Interviewer: A phenylalanine on a helix of NusB, the transcription antitermination protein from Lactobacillaceae, presents its ring to our 83-residue minibinder, with other hydrophobic side chains and several charges nearby.

The target sequence is: MANLTRHESRQAAFQILFALEKDPQNNNIDRLYDIVLEGKDFDDYLPRLVNGILGNKIDLDAQISEHLAAGWAIARINKADLVILRLAIYELSQQLVPYKVAIDEALILAKTFADEDDRKFVNGVLKNFAPKVEATDTKD

The starting binder is: MIEELAEAIIEAIEKDEELRRLEEIFIALVDYNNTKAGKVLIEILLKAMGIDISLFKDSESYRERLKEFKEALERIRKERESQ

Predicted starting complex, target first:
């Protein structure tokens, strides 16, 4: 049986995490997996994203808050954007993907689940997470 | 209408009690009905319950009438449990 691609895992993780914003005790995680996946098999990447983000939410939100405009609180962020940002920053923090992949996939999620203003917002925040690269270390 | 959707949800839970927790998530997601993420997830939940998504087509009115929707769910559930 075919497993989810990483792209499909990110989409499933987004949908599960977004629904869990309205399930604060996380009582429905297993059922949400069943519903979102519609019977597809998955490897460890999907639960790694879901459980990792849930277990690191406070730290992820702190990192997001550091890059918000003055006077903005994380509570004002659209919940879809918040989940997308948590997912991308988690993947970066765990060195699961290169920066370009993390931001490209986050923008795809914004295109799929949000609107163009959200995509611009997500892009603007994630630019602050770009790695610093010395020219001698990036050899052609 | 509100009562048709409420009746369909209660009927789905009667066939599969595990769907009861989805009702709570569905109600919570009605507040996000005006977003693409919320609409997509609501449709997935309705499909999981075996409910025709056309019953949710007037979704903006459900957000505005959430109290009526919750009351209909509770009333219909009580009526069916007393049978």
């Amino acid at each position: 049986m075919a497993n989810l691609t990483r792209h499909e895992s990110r989409q499933a993780a987004f949908q599960i995490l977004f629904a869990l914003e309205k399930d604060p005790q996380n009582n429905n995680i297993d059922r949400l997996y069943d519903i979102v996946l519609e019977g597809k098999d998955f490897d460890d990447y999907l639960p790694r994203l879901v459980n990792g983000i849930l277990g690191n939410k406070i730290d992820l939100d702190a990192q997001i808050s550091e890059h918000l405009a003055a006077g903005w609180a994380i509570a004002r962020i659209n919940k879809a954007d918040l989940v997308i940002l948590r997912l991308a920053i988690y993947e970066l923090s765990q060195q699961l993907v290169p920066y370009k992949v993390a931001i490209d996939e986050a923008l795809i999620l914004a295109k799929t689940f949000a609107d163009e203003d959200d995509r611009k917002f997500v892009n603007g925040v994630l630019k602050n997470f770009a790695p610093k690269v010395e020219a001698t270390d990036t050899k052609d | 209408m509100i009562e048709e959707l409420a009746e369909a949800i209660i009927e789905a839970i009667e066939k599969d009690e595990e769907l009861r927790r989805l009702e709570e998530i569905f109600i919570a997601l009605v507040d996000y009905n005006n977003t693409k993420a919320g609409k997509v997830l609501i449709e997935i939940l309705l499909k999981a319950m075996g409910i025709d998504i056309s019953l949710f087509k007037d979704s903006e009115s459900y957000r505005e009438r959430l109290k009526e929707f919750k009351e209909a769910l509770e009333r219909i559930r009580k009526e069916r449990e007393s049978q």

Designer: All structures and binding effects here are computed, and would take experiments to confirm. Every swap is in the binder, and each step is compared with the best design so far.

Interviewer: We begin with I2L, I25A and G38A. I25 rests against the target's N28 and L32, G38 grazes its F18, and I2 has no steady contact. Hypothetically, is binding better or worse?

Designer: Better, by prediction, so all three stay. The binder shifts: A25 meets the target's K22, and the binder's R21 forms a salt bridge with target D23. L2 and A38 make no lasting contact. A smaller residue at 25 may permit the shift, but no swap is isolated.

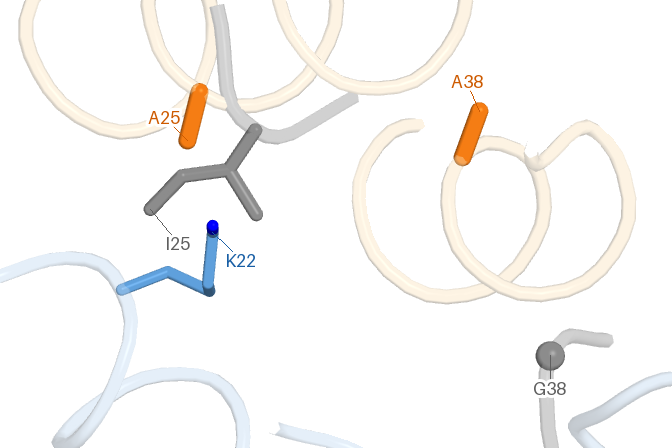
I25A and G38A near target K22, with the old binder laid onto the new pose, old side chains gray, new ones orange and target residues blue. In every panel, a dashed line is a polar contact in that particular model; the discussion ignores those that don't recur across predictions.

Interviewer: Loop residue N34 brushes the target's N78 and D115. With N34Q, does the modelled hold change?

Designer: Yes, it holds on far better, and Q34 stays. It hydrogen-bonds to N78, probably because the extra methylene brings its amide within reach. The binder's I44 also gains contact with target V36.

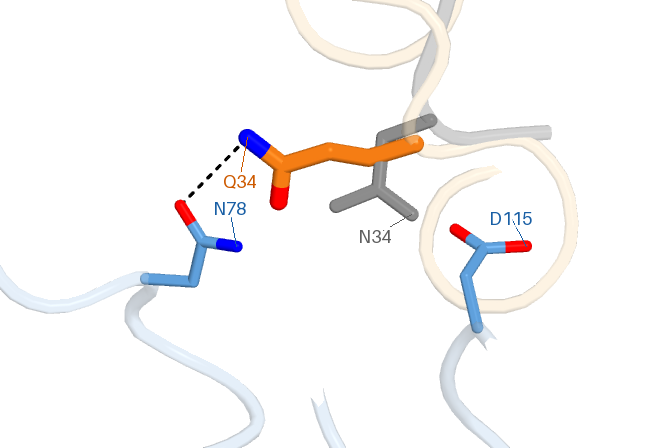
N34Q with target N78 and D115.

Interviewer: K36, in helix 3, hydrogen-bonds to the backbone of target K111 and lies against F113 and A114. Does K36A leave binding intact?

Designer: No, it impairs predicted binding, so K36 remains. Alanine keeps only the A114 contact. Lysine likely supplies both a long stem for packing and an amine for the backbone carbonyl.

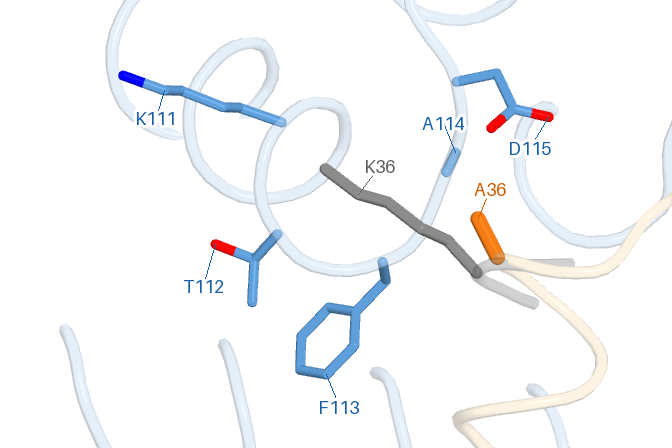
K36A with target K111 through D115.

Interviewer: E23, in helix 2, has no steady target contact. Would you keep E23M or drop it?

Designer: Keep it; predicted binding improves. M23 makes no steady contact either, so the interface doesn't explain the gain.

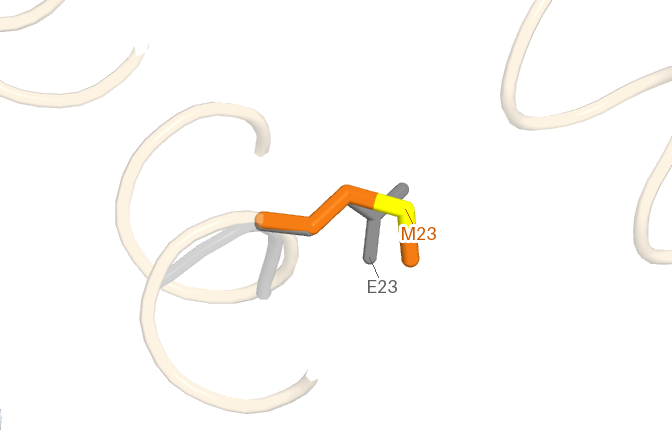
E23M, with no target residue close enough to draw.

Interviewer: A28, on that helix, is now also clear of the target. What is the predicted effect of A28G?

Designer: Neutral, so A28 remains. Glycine stays clear too, and the methyl group appears dispensable.

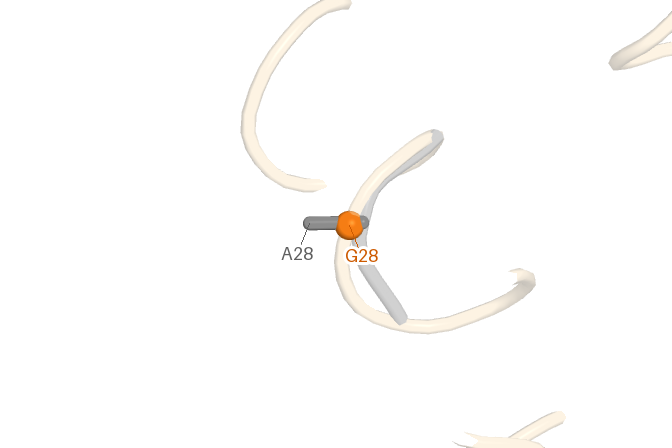
A28G, with no target residue near enough to show.

Interviewer: I13, K39 and I53 all lack steady target contacts. Hypothetically, would I13V, K39R and I53P tighten the binder's grip or loosen it?

Designer: Neither, in the model, and they aren't adopted here. R39 hydrogen-bonds to the backbone of target T112, and the binder's K47 to that of target V36, without evident benefit. V13 and P53 stay off the interface.

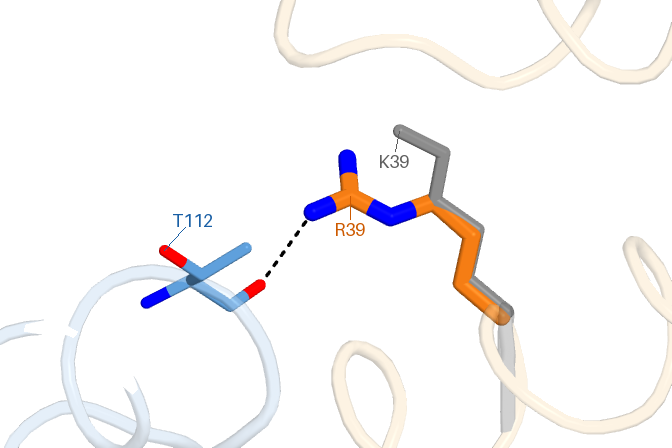
K39R with target T112.

Interviewer: With K39R alone, replacing that unengaged helix 3 lysine, does the binder hold on differently?

Designer: Not really; the prediction is about the same, so we don't adopt it. R39 only skims T112, which suggests a marginal contact.

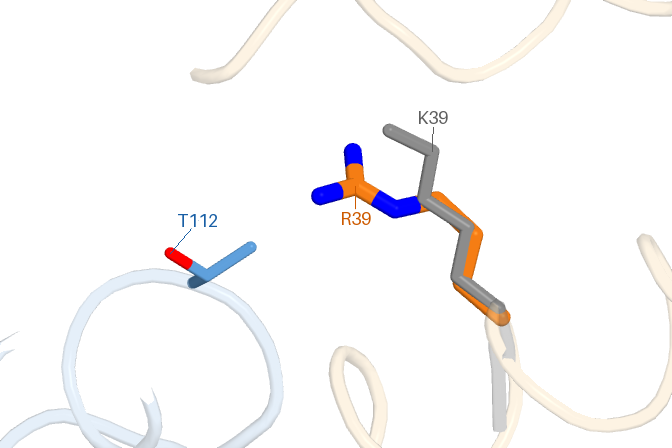
K39R alone, beside target T112.

Interviewer: Now I9V joins I13V, K39R and I53P. I9, in helix 1, is likewise out of contact. Is binding intact?

Designer: Yes, and it's predicted to improve, so all four carry forward. R39 again skims T112, the others remain off the interface, and Q34 nestles against target N78. Only I9V distinguishes this from the earlier trio, so it may help through the binder's own packing, though it might need the other swaps.

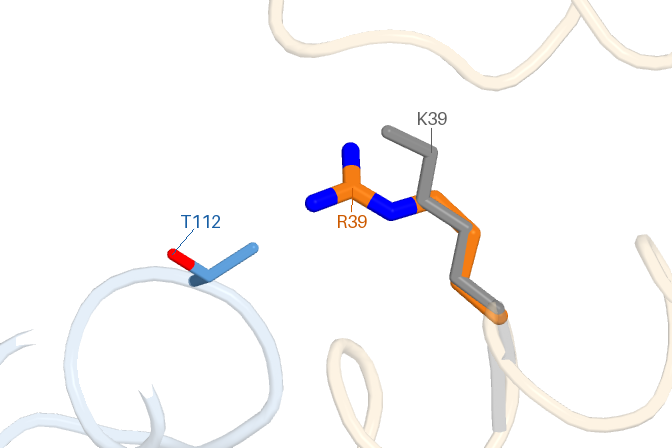
K39R, from the combined swaps, beside target T112.

Interviewer: A37, in helix 3, touches the target's F18 and makes a backbone-to-backbone hydrogen bond with its F113. Keep A37S or drop it?

Designer: Either way; predicted binding hardly shifts, and A37 remains. Serine preserves both interactions, presumably because it is also small and the bond needs no side chain.

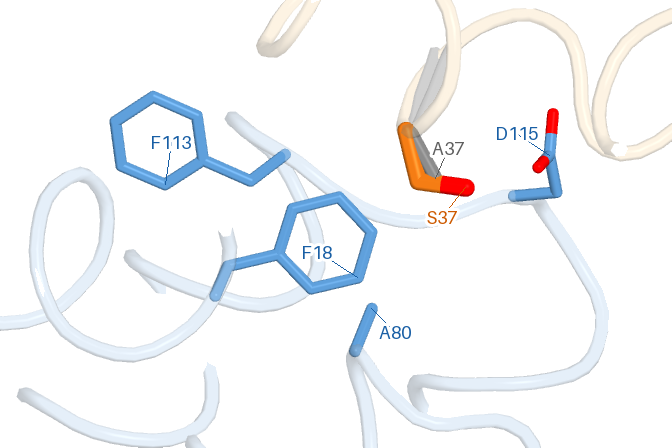
A37S with target F18, A80, F113 and D115.

Interviewer: Next come E18Y, K36N, A37L and V40W. E18 forms a salt bridge with target R31, K36 and A37 sit as described, and V40 lies among the target's F14, Q15, F18 and F113. The predicted effect?

Designer: Strongly negative, so none stays. Y18 trades the salt bridge for contacts around target A19 and K22, N36 bonds to A114's backbone instead of K111's, and L37 loses the F113 backbone bond. W40 reaches T112 and F113 but leaves F14, Q15 and F18. Bulk may disrupt this close fit, though the blame can't be divided.

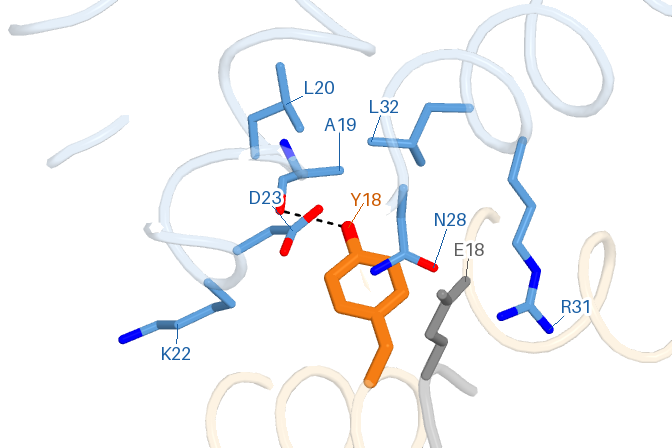
E18Y with target A19, L20, K22, D23, N28, R31 and L32.

Interviewer: Consider E18D, A25R, L29M and A48Y. E18 pairs with target R31, A25 touches target K22, L29 its F18 and K22, and A48 its I35. Better or worse?

Designer: Worse in the model, so we discard them. D18 keeps the bridge, M29 loses K22, and Y48 adds R31. R25 bonds to the target's backbone and E21 but approaches its positive K79, while the binder's R21 loses D23. Repulsion and that lost pairing may outweigh the gains.

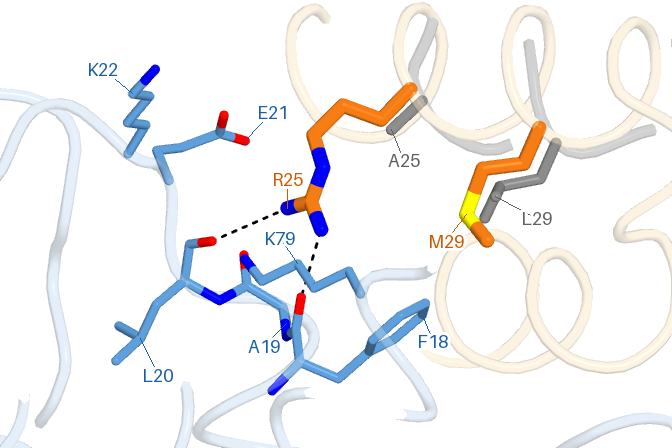
A25R and L29M with target F18 through K22, and K79.

Interviewer: I44, in helix 3, sits against the target's Q15 and V36. Does I44V change the hold?

Designer: Yes, its predicted hold is far weaker, so I44 remains. Valine merely grazes target L32, I35 and V36, and the binder's A25 and Q34 lose their contacts. Isoleucine's extra carbon seems to help seat the whole binder.

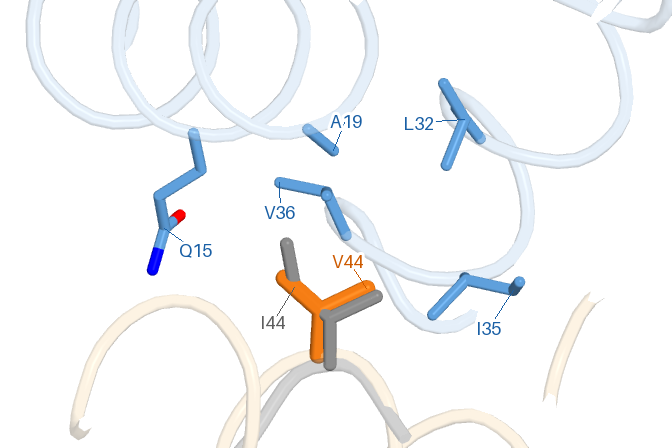
I44V with target Q15, A19, L32, I35 and V36.

Interviewer: K47, further along, lies against target E38 in a salt bridge. Does K47H leave binding intact?

Designer: No, predicted binding is severely impaired, with no reliable placement of the binder. K47 remains. Histidine is shorter and mostly uncharged, so it probably can't sustain that pairing.

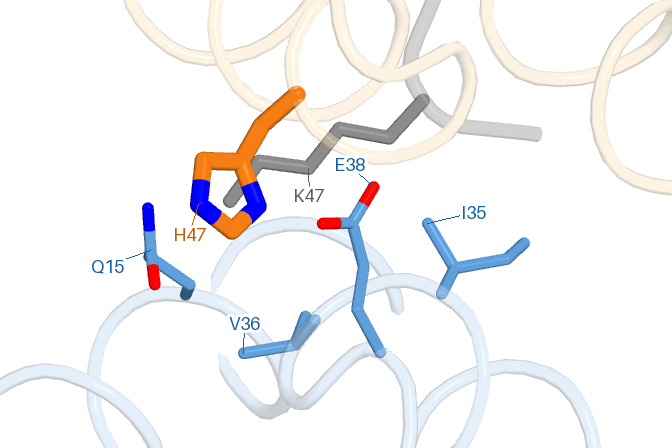
K47H with target Q15, I35, V36 and E38.

Interviewer: D16 pairs with target R31, N33 brushes its D115, and L41 covers its F18, A19 and K22. Would you keep D16S, N33R and L41A?

Designer: Drop them; predicted binding suffers badly, and the binder's position is uncertain. Removing a charge and shrinking a central hydrophobic residue could each hurt, but neither is isolated.

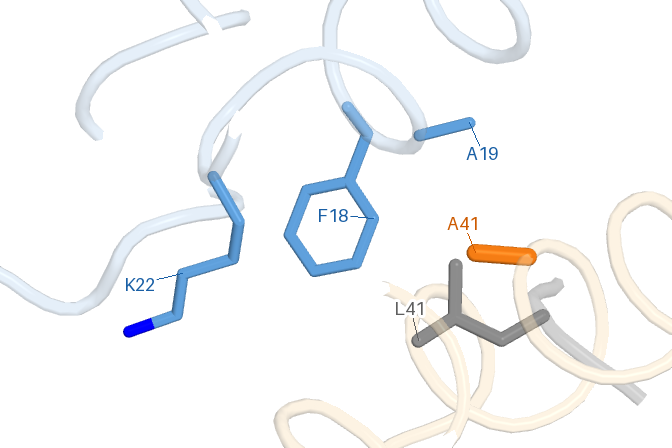
L41A with target F18, A19 and K22.

Interviewer: What about L41I, E43L and S54E? Only L41 has steady contacts, with that same patch. In a word?

Designer: Negative, by prediction, so they go. I41 keeps F18 and K22 but loses A19, while L43 and E54 remain unengaged. Leucine's shape may fit better, although the other swaps could contribute.

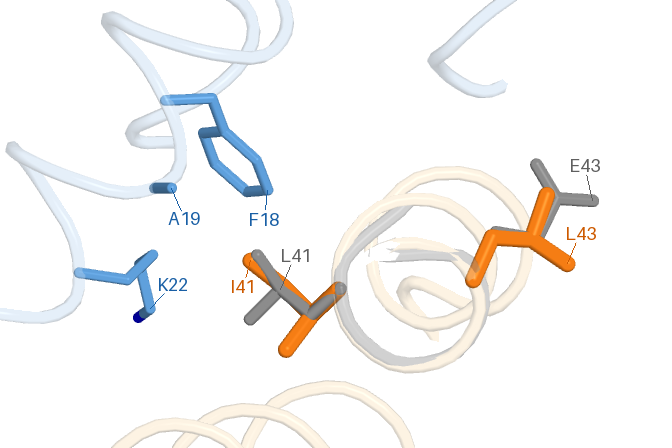
L41I and E43L with target F18, A19 and K22.

Interviewer: Take L19Y, A25I, V40L and I44L. On the target, L19 grazes R31, A25 touches K22, V40 sits in the phenylalanine cluster, and I44 meets Q15 and V36. Better or worse?

Designer: Far worse, the model says, and we discard them. No dependable arrangement emerges. Added bulk or altered branching may spoil the fit, with no single culprit identifiable.

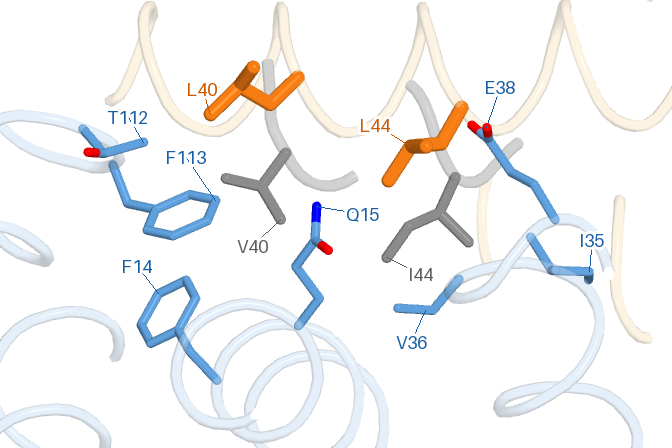
V40L and I44L with target F14, Q15, I35, V36, E38, T112 and F113.

Interviewer: E18 pairs with target R31, A25 touches its K22, I44 meets its Q15 and V36, and R63, in helix 4, pairs with its D115. With E18Y, A25Q, I44H and R63H, does the hold differ?

Designer: Yes, the predicted hold falls sharply, so none stays. The binder can't be placed with any certainty. Losing charge pairs while putting a polar ring at 44 is a plausible cause.

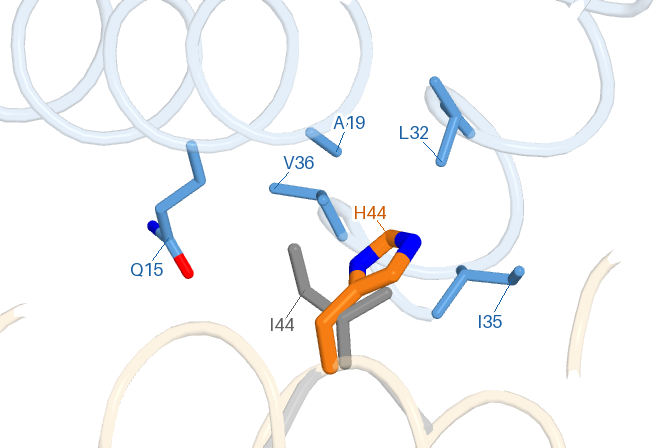
I44H with target Q15, A19, L32, I35 and V36, the variant laid onto the earlier design's pose.

Interviewer: Do E18M, L29V, K36L and R63W leave binding intact? The old residues engage the target's R31, its F18 and K22, its K111 to A114 stretch, and its D115, respectively.

Designer: No, predicted binding is greatly impaired, and we drop them. M18 and L36 still touch the target but lose their salt bridge and hydrogen bond. V29 only grazes K22, W63 disengages, and Q34 loses N78. Hydrophobic contact seems a poor substitute for these polar links.

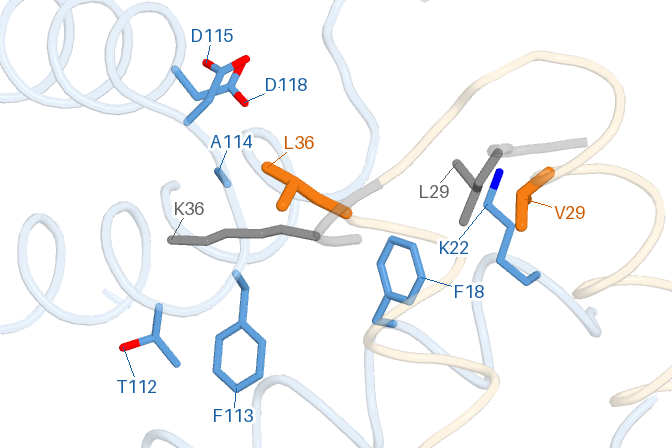
K36L and L29V with target F18, K22, T112 through D115, and D118.

Interviewer: E18 and R63 pair with target R31 and D115, and I44 meets its Q15 and V36. Keep or drop E18V, I44Y and R63K?

Designer: Drop them; predicted binding suffers heavily, with no trustworthy binding arrangement. Lysine preserves the charge at 63, but valine removes it at 18 and tyrosine may crowd 44. Their effects can't be separated.

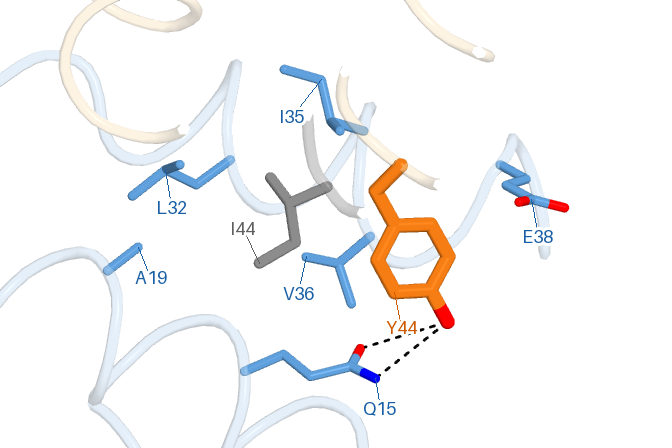
I44Y with target Q15, A19, L32, I35, V36 and E38.

Interviewer: Which design is best overall?

Designer: The one carrying I2L, I9V, I13V, E23M, I25A, N34Q, G38A, K39R and I53P. It is predicted to bind far better than the start, with a confidently modelled interface.

Its sequence is: MLEELAEAVIEAVEKDEELRRLMEAFIALVDYNQTKAARVLIEILLKAMGIDPSLFKDSESYRERLKEFKEALERIRKERESQ

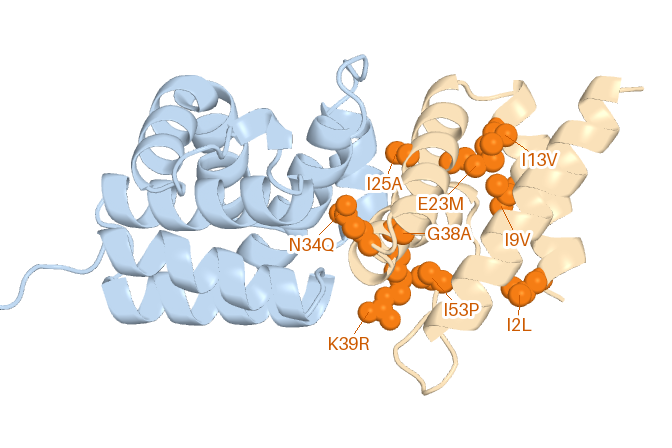
The final complex, with the target pale blue, the binder pale orange and side chains that differ from the start as orange spheres.

Interviewer: So what does this target want from a binder?

Designer: The predictions favor closely fitted aliphatic side chains, the binder's L29, V40 and L41, around the target's F18, with small residues at binder positions 25 and 37. Further along helix 3, I44 meets target Q15 and V36, and A48 meets I35. Around these, the binder offers acidic D16 and E18 to target R31, basic R21, K47 and R63 to target D23, E38 and D115, Q34's amide to N78, and K36's amine to the K111 backbone.

Single swaps give the clearest support for Q34, K36, I44 and K47; most of the rest is inferred from contacts and grouped swaps. The predictions argue against shortening 36 or 44, crowding the phenylalanine cluster, and giving up salt bridges for hydrophobic bulk.